User: What surface of the target does this antibody cover?

Expert: The target is a bacterial DUF1108 family protein, and the antibody's Fv covers one face of a helix and the neighbouring strand edge. Structures and binding outcomes here are all computed, not measured.

User: The target sequence is: MYYKTDDVCQKIINVDGFDFRLRVKKRAYSVEIVVLDHEGNSIDGILVSDENDLYTALDILKQSIYEWIGY

The starting Fv is: VH: EVQLQESGPGLVKPSETLSLTCTVSGFSPSRPSDSWVRQPPGKGLEWLGVMSSFGFSLYNSVFKSRLTISKDNSKNQVSLKLSSVTAADTAVYYCARTIGLGRLLGYWGQGTLVTVSS VL: DIVLTQSPDSLAVSLGERATINCRASESLYLGGKDELHWFQQKPGQPPKLLIYRASNRASGIPDRFSGSGSRTDFTLTISSLQAEDVAVYYCHQTKFFPSTFGGGTKVEIK

Predicted complex (target, then binder):
Amino acid sequence: MYYKTDDVCQKIINVDGFDFRLRVKKRAYSVEIVVLDHEGNSIDGILVSDENDLYTALDILKQSIYEWIGY
Amino acid sequence: EVQLQESGPGLVKPSETLSLTCTVSGFSPSRPSDSWVRQPPGKGLEWLGVMSSFGFSLYNSVFKSRLTISKDNSKNQVSLKLSSVTAADTAVYYCARTIGLGRLLGYWGQGTLVTVSS
Amino acid sequence: DIVLTQSPDSLAVSLGERATINCRASESLYLGGKDELHWFQQKPGQPPKLLIYRASNRASGIPDRFSGSGSRTDFTLTISSLQAEDVAVYYCHQTKFFPSTFGGGTKVEIK
């Protein structure tokens, strides 16, 4: 049995003066997106089975960021 | 409070396109997403797809080639189109809107039965 | 896609007794610090109604007799003292992995 290599990308985003780390990890059959705070604590995460759905996943996670801030 | 109402033809011929509209009224969450869920008679719930707050969609992989979800913010409407229908697409179709974190389907319409029959 | 397996398919419980419904996910529903497993109640002729969100939190207006527990792949809905109005089909629903999925349902009846 073999496994495909995972790719990881990270980006710092600033929302209303708060820094967040957006970690995107490409898996064999899915894309994992996790949002972390400035201390590295996970705020939320989502997995989509199709890379074409990435923008939908990001939109959903952005709603979690707003809730975390207190909106 | 938030109210959802599905509307559309109750009978659709095989090979044609099923088209439904969900009209949402009342006070909504600040960043709602709307989903379509169906239930064949006597069977369980089947998630079809979501229209996110900024207009992105994601579809159940089984239906992805036949399914389009769209919205019209000026009319507070979310629409569903399912092409090339068969008898297997006979179901009650629900629209649902999120509460809270953008993933909790807290507001549901009453559902509309769509029968696929020649 | 993530499969949610509910057990039992149906159960009959005497009024005032405890009903326990299980949901098992084919993969962990824990990602980003949360388990995104929810429970719905569906009475005949009605749309589903949200009962429990993120494994253990009661939705607004839901009686205390409903509780949820579990994490990762194994989740439980408990009705501590079954009432007549609790006759329904209960579904688990996951929103960690999209496309989102429902369990197959558990029918609860009065014995």
């Amino acid at each position: 049995m073999y496994y495909k290599t995972d790719d990881v990308c990270q980006k710092i985003i600033n929302v209303d003066g708060f820094d967040f780390r957006l970690r995107v990890k490409k898996r064999a059959y899915s894309v994992e997106i996790v949002v972390l705070d400035h201390e590295g604590n996970s705020i939320d995460g989502i997995l989509v089975s199709d890379e074409n759905d990435l923008y939908t996943a990001l939109d959903i996670l952005k709603q979690s960021i707003y809730e975390w801030i207190g909106y | 409070e938030v109210q959802l109402q599905e509307s559309g033809p109750g009978l659709v011929k095989p090979s044609e396109t099923l088209s439904l509209t969900c009209t949402v009224s009342g006070f909504s969450p600040s960043r709602p997403s709307d989903s379509w869920v169906r239930q064949p008679p006597g069977k369980g719930l089947e998630w079809l797809g979501v229209m996110s707050s900024f207009g992105f969609s994601l579809y159940n992989s089984v239906f992805k080639s036949r399914l389009t979800i769209s919205k019209d913010n000026s009319k507070n409407q979310v629409s569903l189109k399912l092409s090339s229908v068969t008898a297997a697409d006979t179901a009650v179709y629900y629209c649902a809107r999120t509460i809270g974190l953008g993933r909790l389907l807290g507001y549901w319409g009453q559902g509309t039965l769509v029968t696929v029959s020649s | 896609d993530i499969v949610l397996t509910q057990s039992p398919d149906s159960l009959a419980v005497s009024l005032g007794e405890r009903a326990t419904i299980n949901c098992r996910a084919s993969e962990s529903l824990y990602l980003g610090g949360k388990d995104e497993l929810h429970w719905f109640q569906q009475k005949p002729g009605q749309p589903p109604k949200l009962l429990i969100y993120r494994a253990s939190n009661r939705a607004s207006g839901i009686p205390d007799r409903f509780s949820g527990s579990g994490s990762r792949t194994d989740f439980t809905l408990t009705i501590s003292s079954l009432q007549a109005e609790d006759v329904a089909v209960y579904y688990c629903h996951q929103t960690k992995f999209f496309p989102s999925t429902f369990g197959g349902g558990t029918k609860v009846e009065i014995k």

How are residues labelled?

Expert: Numbering is sequential along each chain. Binder residues carry VH or VL; the rest are the target's.

User: The first round pairs VH S52E and F54M. VH Ser52 and VH Phe54 both hydrogen-bond to Asp59. What is predicted for binding?

Expert: Decline, and a steep one. The pose shifts, with VH Glu52 against Ile60 and VH Met54 against Gln63. Glutamate may repel Asp59, though neither edit is tested alone.

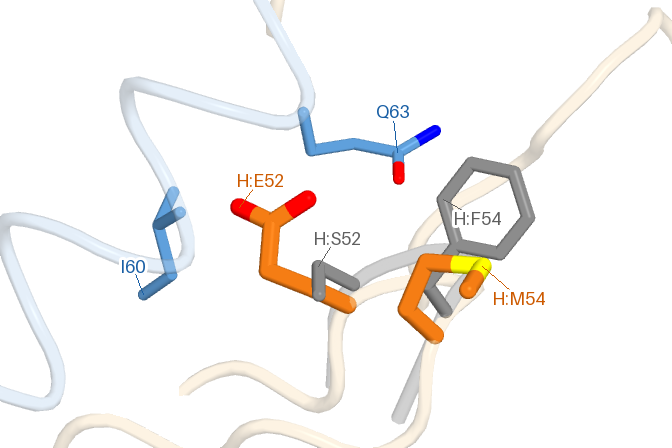
VH S52E and F54M near Ile60 and Gln63, with the old binder laid onto the new pose, old side chains gray, new ones orange and target residues blue. Dashes in these pictures mark polar contacts in a single prediction; a bond that most other predictions lack is treated as absent in the text.

User: Next come VH G55I and VL L31Y. VH Gly55 grazes Asp59; VL Leu31 packs against Glu32, Val34 and Gly45 through Leu47. Is less affinity predicted?

Expert: Yes, far less. VH Ile55 finds no steady contact, and VL Tyr31 trades Glu32, Ile46 and Leu47 for Asp44. Either bulkier residue could fit poorly.

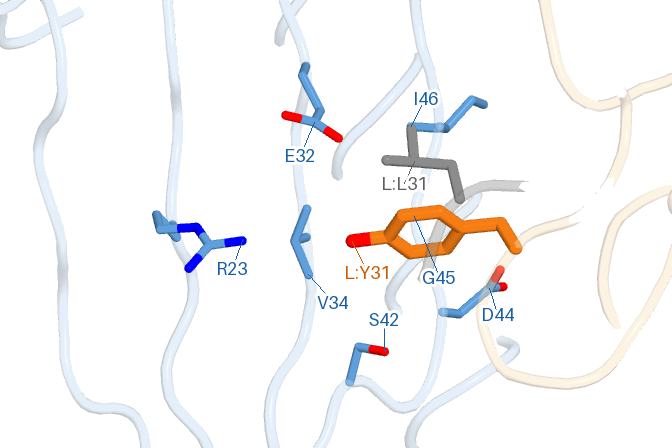
VL L31Y near Val34, Asp44 and Gly45.

User: VH L58W and VL F97Y replace residues resting on Asp53 and Thr56, and on Leu47, respectively. Is affinity expected to rise or fall?

Expert: It falls sharply, and no reliable pose emerges. Tryptophan may be too large here, but the tyrosine could also contribute.

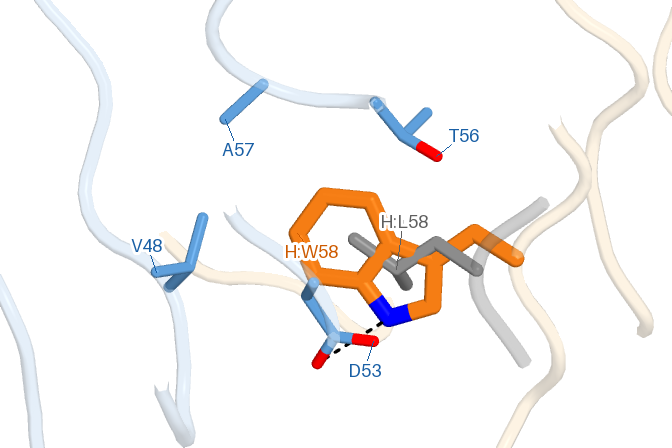
VH L58W near Asp53 and Thr56.

User: VH L58E alone replaces that same leucine. Is the modelled binder stronger or weaker?

Expert: Much weaker, again without a trustworthy pose. Glutamate would bring negative charge beside Asp53. Both replacements suggest a site suited to a moderately sized, uncharged side chain.

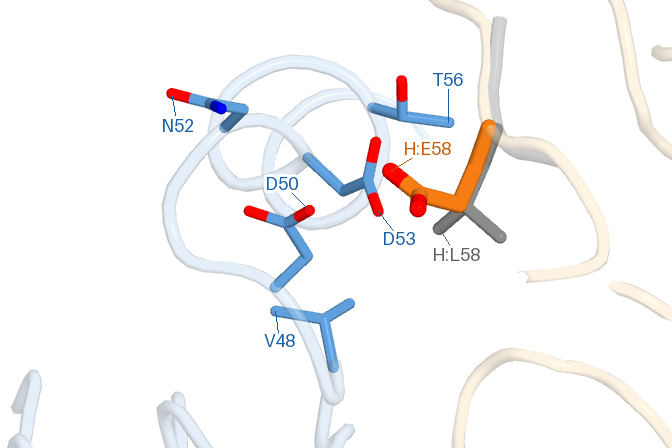
VH L58E laid onto the earlier pose, near Asp50, Asp53 and Thr56.

User: Now VH R31H and VL F98Y. VH Arg31 touches Gln63 and Tyr66; VL Phe98 touches Ile46 and Ile60 and pairs backbones with Leu47 and Ser49. What is the predicted effect?

Expert: Improvement, so both edits enter the running best. VH His31 hydrogen-bonds to Asp59's side chain and backbone and packs against Lys62, Gln63 and Tyr66. VL Tyr98 keeps only Ile46 and Leu47. Histidine's snug fit is the likelier cause, though the edits arrive together.

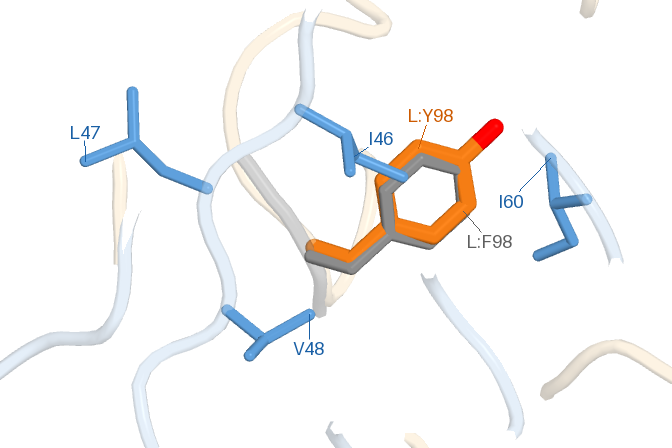
VL F98Y near Ile46, Leu47 and Ile60.

User: VH T98S alters a threonine hydrogen-bonded to Gln63. Does predicted affinity drop?

Expert: No, it stays about level, so threonine remains. Serine makes the same bond, suggesting the methyl group matters little.

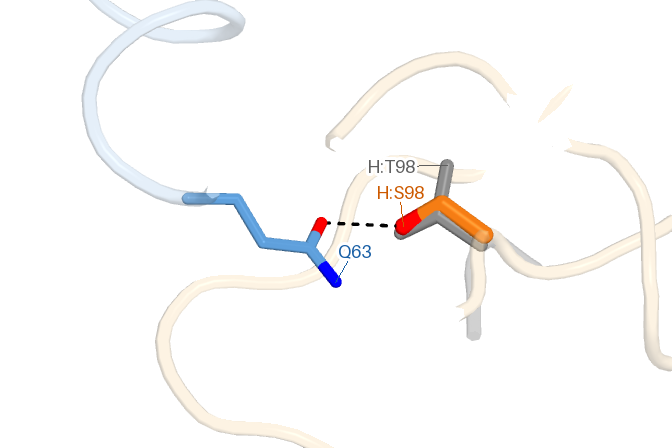
VH T98S beside Gln63.

User: Take VH R103Q with VL G32H. VH Arg103 forms a salt bridge with Asp44, bonds to Gly45's backbone and packs on Ile46 and Ile60; VL Gly32 skims Ser42. Is a gain or loss expected?

Expert: Neither, and the pair is set aside. VH Gln103 hydrogen-bonds to Asp44 and Gly45 but leaves Ile60. VL His32 bonds to Glu32 and touches Val34, possibly offsetting the lost salt bridge.

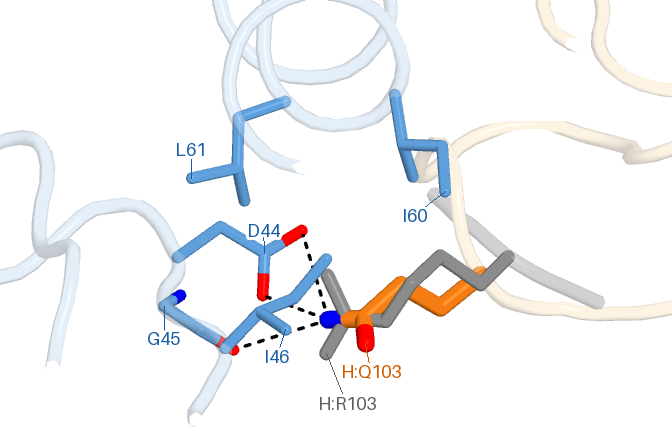
VH R103Q near Asp44, Gly45 and Ile46.

User: VL Y98R replaces the tyrosine lying on Ile46 and backbone-paired with Leu47. Is that a stronger or weaker predicted binder?

Expert: A far weaker one, with no dependable pose. This hydrophobic patch accepts phenylalanine or tyrosine, and burying a charge there is probably costly.

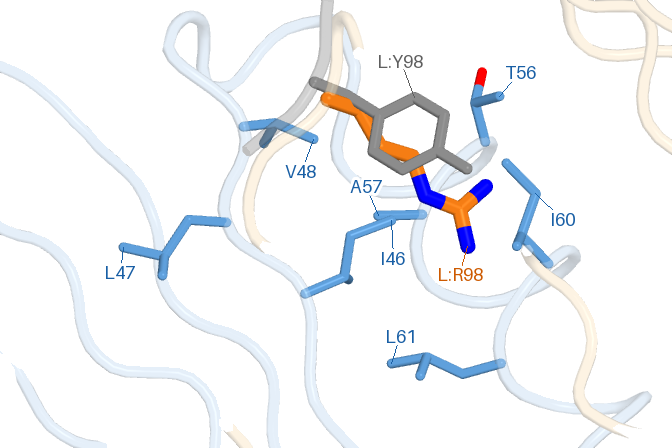
VL Y98R laid onto the earlier pose, near Ile46, Leu47 and Ile60.

User: VH H31R and S57P change the histidine gripping Asp59 and a serine whose backbone bonds to Thr56. What is the prediction, briefly?

Expert: A large decline. VH Arg31 only brushes Gln63 and Tyr66, while VH Pro57 keeps the Thr56 bond. Losing histidine's hold on Asp59 seems the likelier problem.

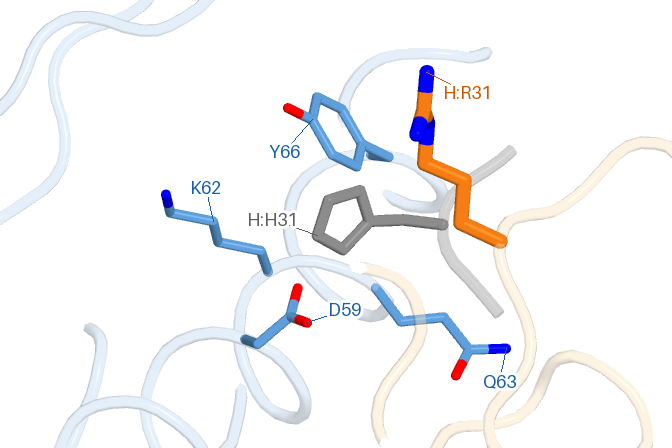
VH H31R near Asp59, Lys62, Gln63 and Tyr66.

User: Next are VH S30T and VL F97L. VH Ser30 grazes Tyr66, and VL Phe97 rests on Leu47. Does the modelled variant retain less affinity?

Expert: No, it holds more and becomes the running best. VH Thr30 packs against Tyr66, VL Leu97 spans Leu47, Val48 and Ser49, and VL Tyr98 regains its Ser49 backbone bond. Closer packing at either site could explain it.

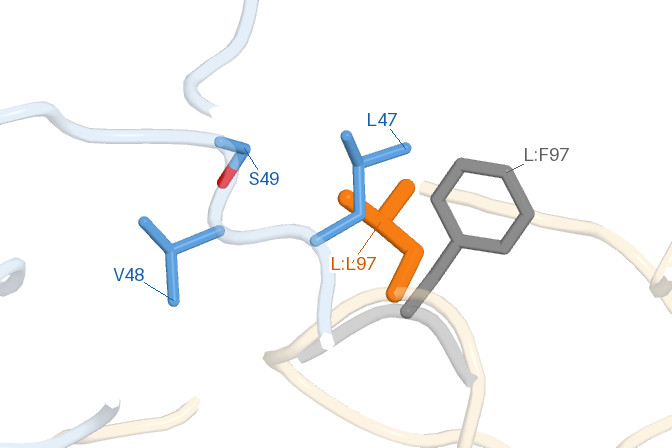
VL F97L near Leu47, Val48 and Ser49.

User: Consider VH S33R with VL P99S. VH Ser33 lightly touches Ile60 and Gln63, and VL Pro99 skims Ser49. Does computed affinity gain or lose?

Expert: It loses heavily. VH Arg33 reaches Gln63 and Ser64 and forms a salt bridge with Glu67, but VH His31 loses its Asp59 bonds. VL Ser99 has no stable contact. Arginine may crowd the helix, or removing proline may loosen the VL loop.

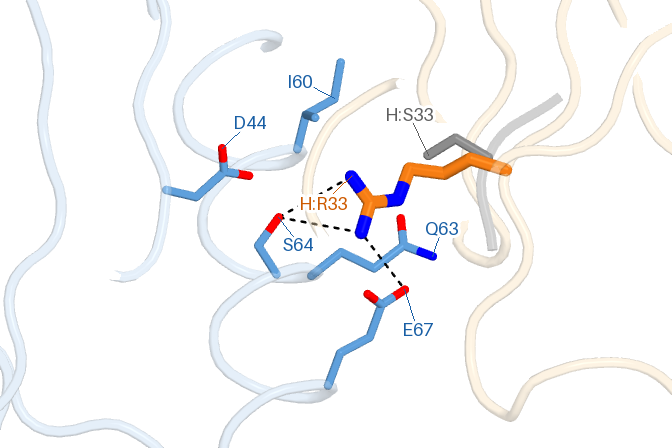
VH S33R near Gln63, Ser64 and Glu67, with the old binder laid onto the new pose.

User: VH G100Y comes with VL L31Y. VH Gly100 brushes Gln63 and Glu67; VL Leu31 now packs on Glu32, Gly45 and Ile46. Stronger or weaker, as modelled?

Expert: Weaker. VH Tyr100 adds no contact, while VL Tyr31 bonds to Glu32 and adds Val34 and Leu47. The contacts don't readily explain the loss. Both variants carrying VL Tyr31 also replace a glycine, so the cause stays open.

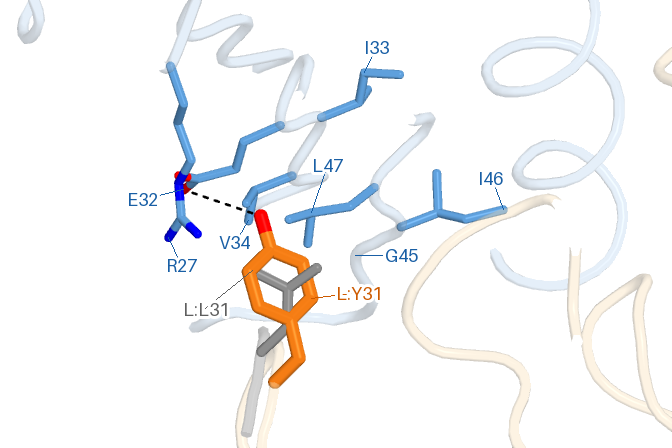
VL L31Y near Glu32, Val34, Ile46 and Leu47.

User: VH T30K replaces the threonine against Tyr66. What change in binding is predicted?

Expert: Essentially none, so threonine stays. Lysine lies against Tyr66 and Tyr71, suggesting this site tolerates a longer side chain.

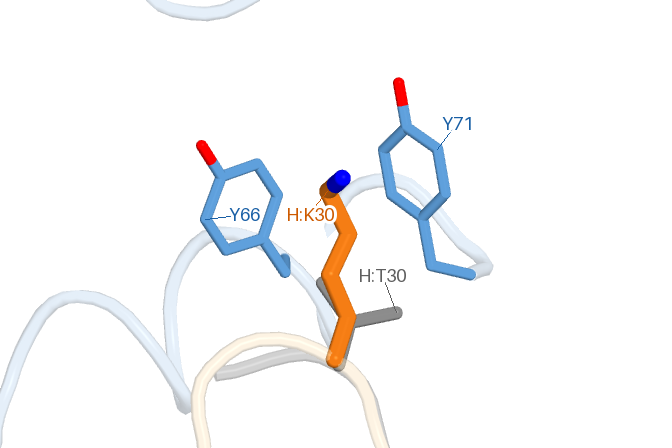
VH T30K near Tyr66 and Tyr71.

User: VL G33N alters a glycine just touching Ser42. Is affinity expected to be lower?

Expert: No, about the same, and glycine is kept. Asparagine also only grazes Ser42, so it probably adds little.

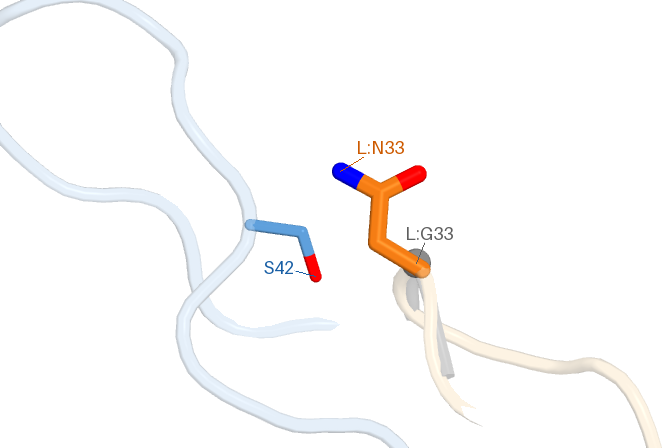
VL G33N beside Ser42.

User: VH H31R, by itself, removes the histidine contacting Asp59, Lys62, Gln63 and Tyr66. Is affinity predicted to grow or shrink?

Expert: It shrinks. Arginine merely skims Gln63, and the VH Thr30 and VH Val50 contacts with Tyr66 and Ile60 disappear. This isolates histidine's advantage, probably a compact ring placed to hydrogen-bond with Asp59.

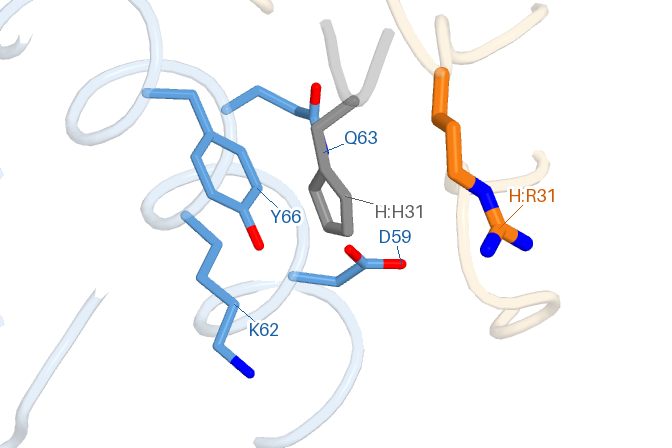
VH H31R near Asp59, Lys62, Gln63 and Tyr66.

User: Now VH P29L with S57P. VH Pro29 grazes Gln63 and Glu67, and the VH Ser57 backbone bonds to Thr56. Is the predicted binder stronger or weaker?

Expert: Neither, so the running best stands. VH Leu29 packs on Gln63, while VH Thr98 loses its bond there. VH Pro57 retains the Thr56 bond, presumably because it needs only the backbone carbonyl.

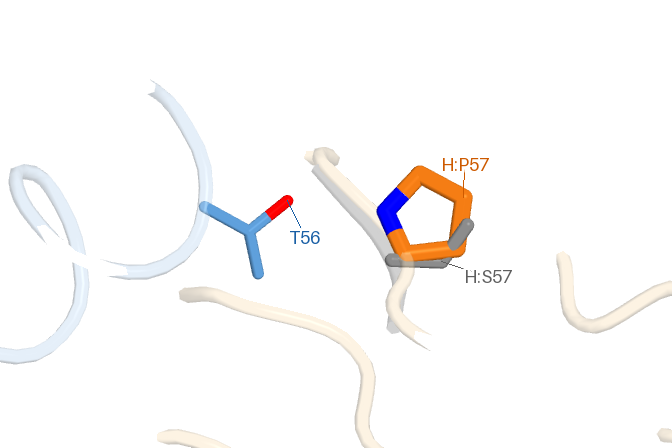
VH S57P beside Thr56.

User: VL G32A changes a glycine whose backbone now bonds to Ser42. What is predicted?

Expert: Improvement, and the edit is kept. Alanine preserves that bond and packs against Asp44, although VL Tyr98 loses its Ser49 bond in this model. The methyl group may fill a small gap or steady the loop.

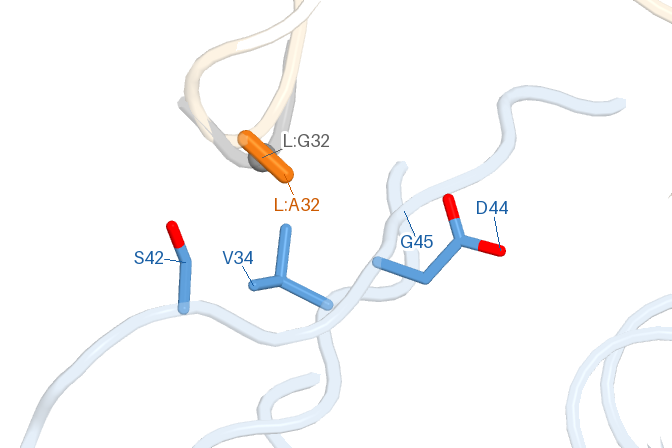
VL G32A near Ser42 and Asp44.

User: Which design is best overall?

Expert: That one, carrying VH S30T and R31H with VL G32A, F97L and F98Y. It is predicted to bind far better than the start, with a confidently modelled interface.

Its sequence is: VH: EVQLQESGPGLVKPSETLSLTCTVSGFSPTHPSDSWVRQPPGKGLEWLGVMSSFGFSLYNSVFKSRLTISKDNSKNQVSLKLSSVTAADTAVYYCARTIGLGRLLGYWGQGTLVTVSS VL: DIVLTQSPDSLAVSLGERATINCRASESLYLAGKDELHWFQQKPGQPPKLLIYRASNRASGIPDRFSGSGSRTDFTLTISSLQAEDVAVYYCHQTKLYPSTFGGGTKVEIK

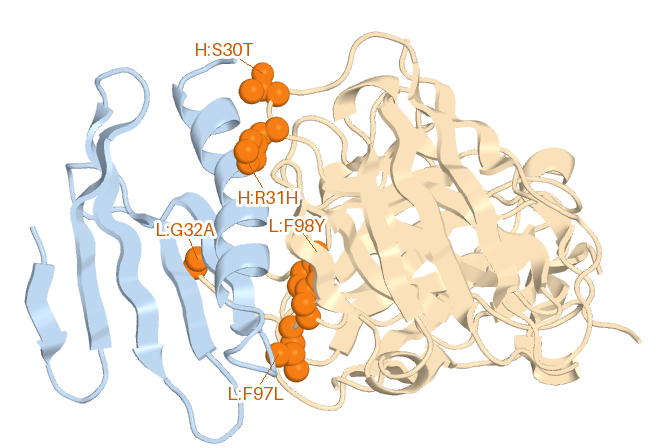
The final complex, with the target pale blue, the binder pale orange and side chains that differ from the start as orange spheres.

User: What does this target want from a binder?

Expert: On the helix, the predictions favor hydrogen bonds to Asp59 from VH His31, VH Ser52 and the backbones of VH Ser53 and VH Phe54. They favor leucine at VH 58 against Asp53 and Thr56, and a small hydroxyl at VH 98 for Gln63.

Along the strand, they favor backbone pairing with Leu47, an aromatic ring at VL 98 over Ile46, and alanine at VL 32. Leucines at VL 31 and VL 97 supply packing, and VH Arg103 meets Asp44, though those preferences rest on paired edits.

They disfavor glutamate at VH 58 and arginine at VH 31 or VL 98. Less certainly, they argue against an acid facing Asp59 and against bulky replacements at VH 33, VH 55, VH 58, VH 100 and VL 31.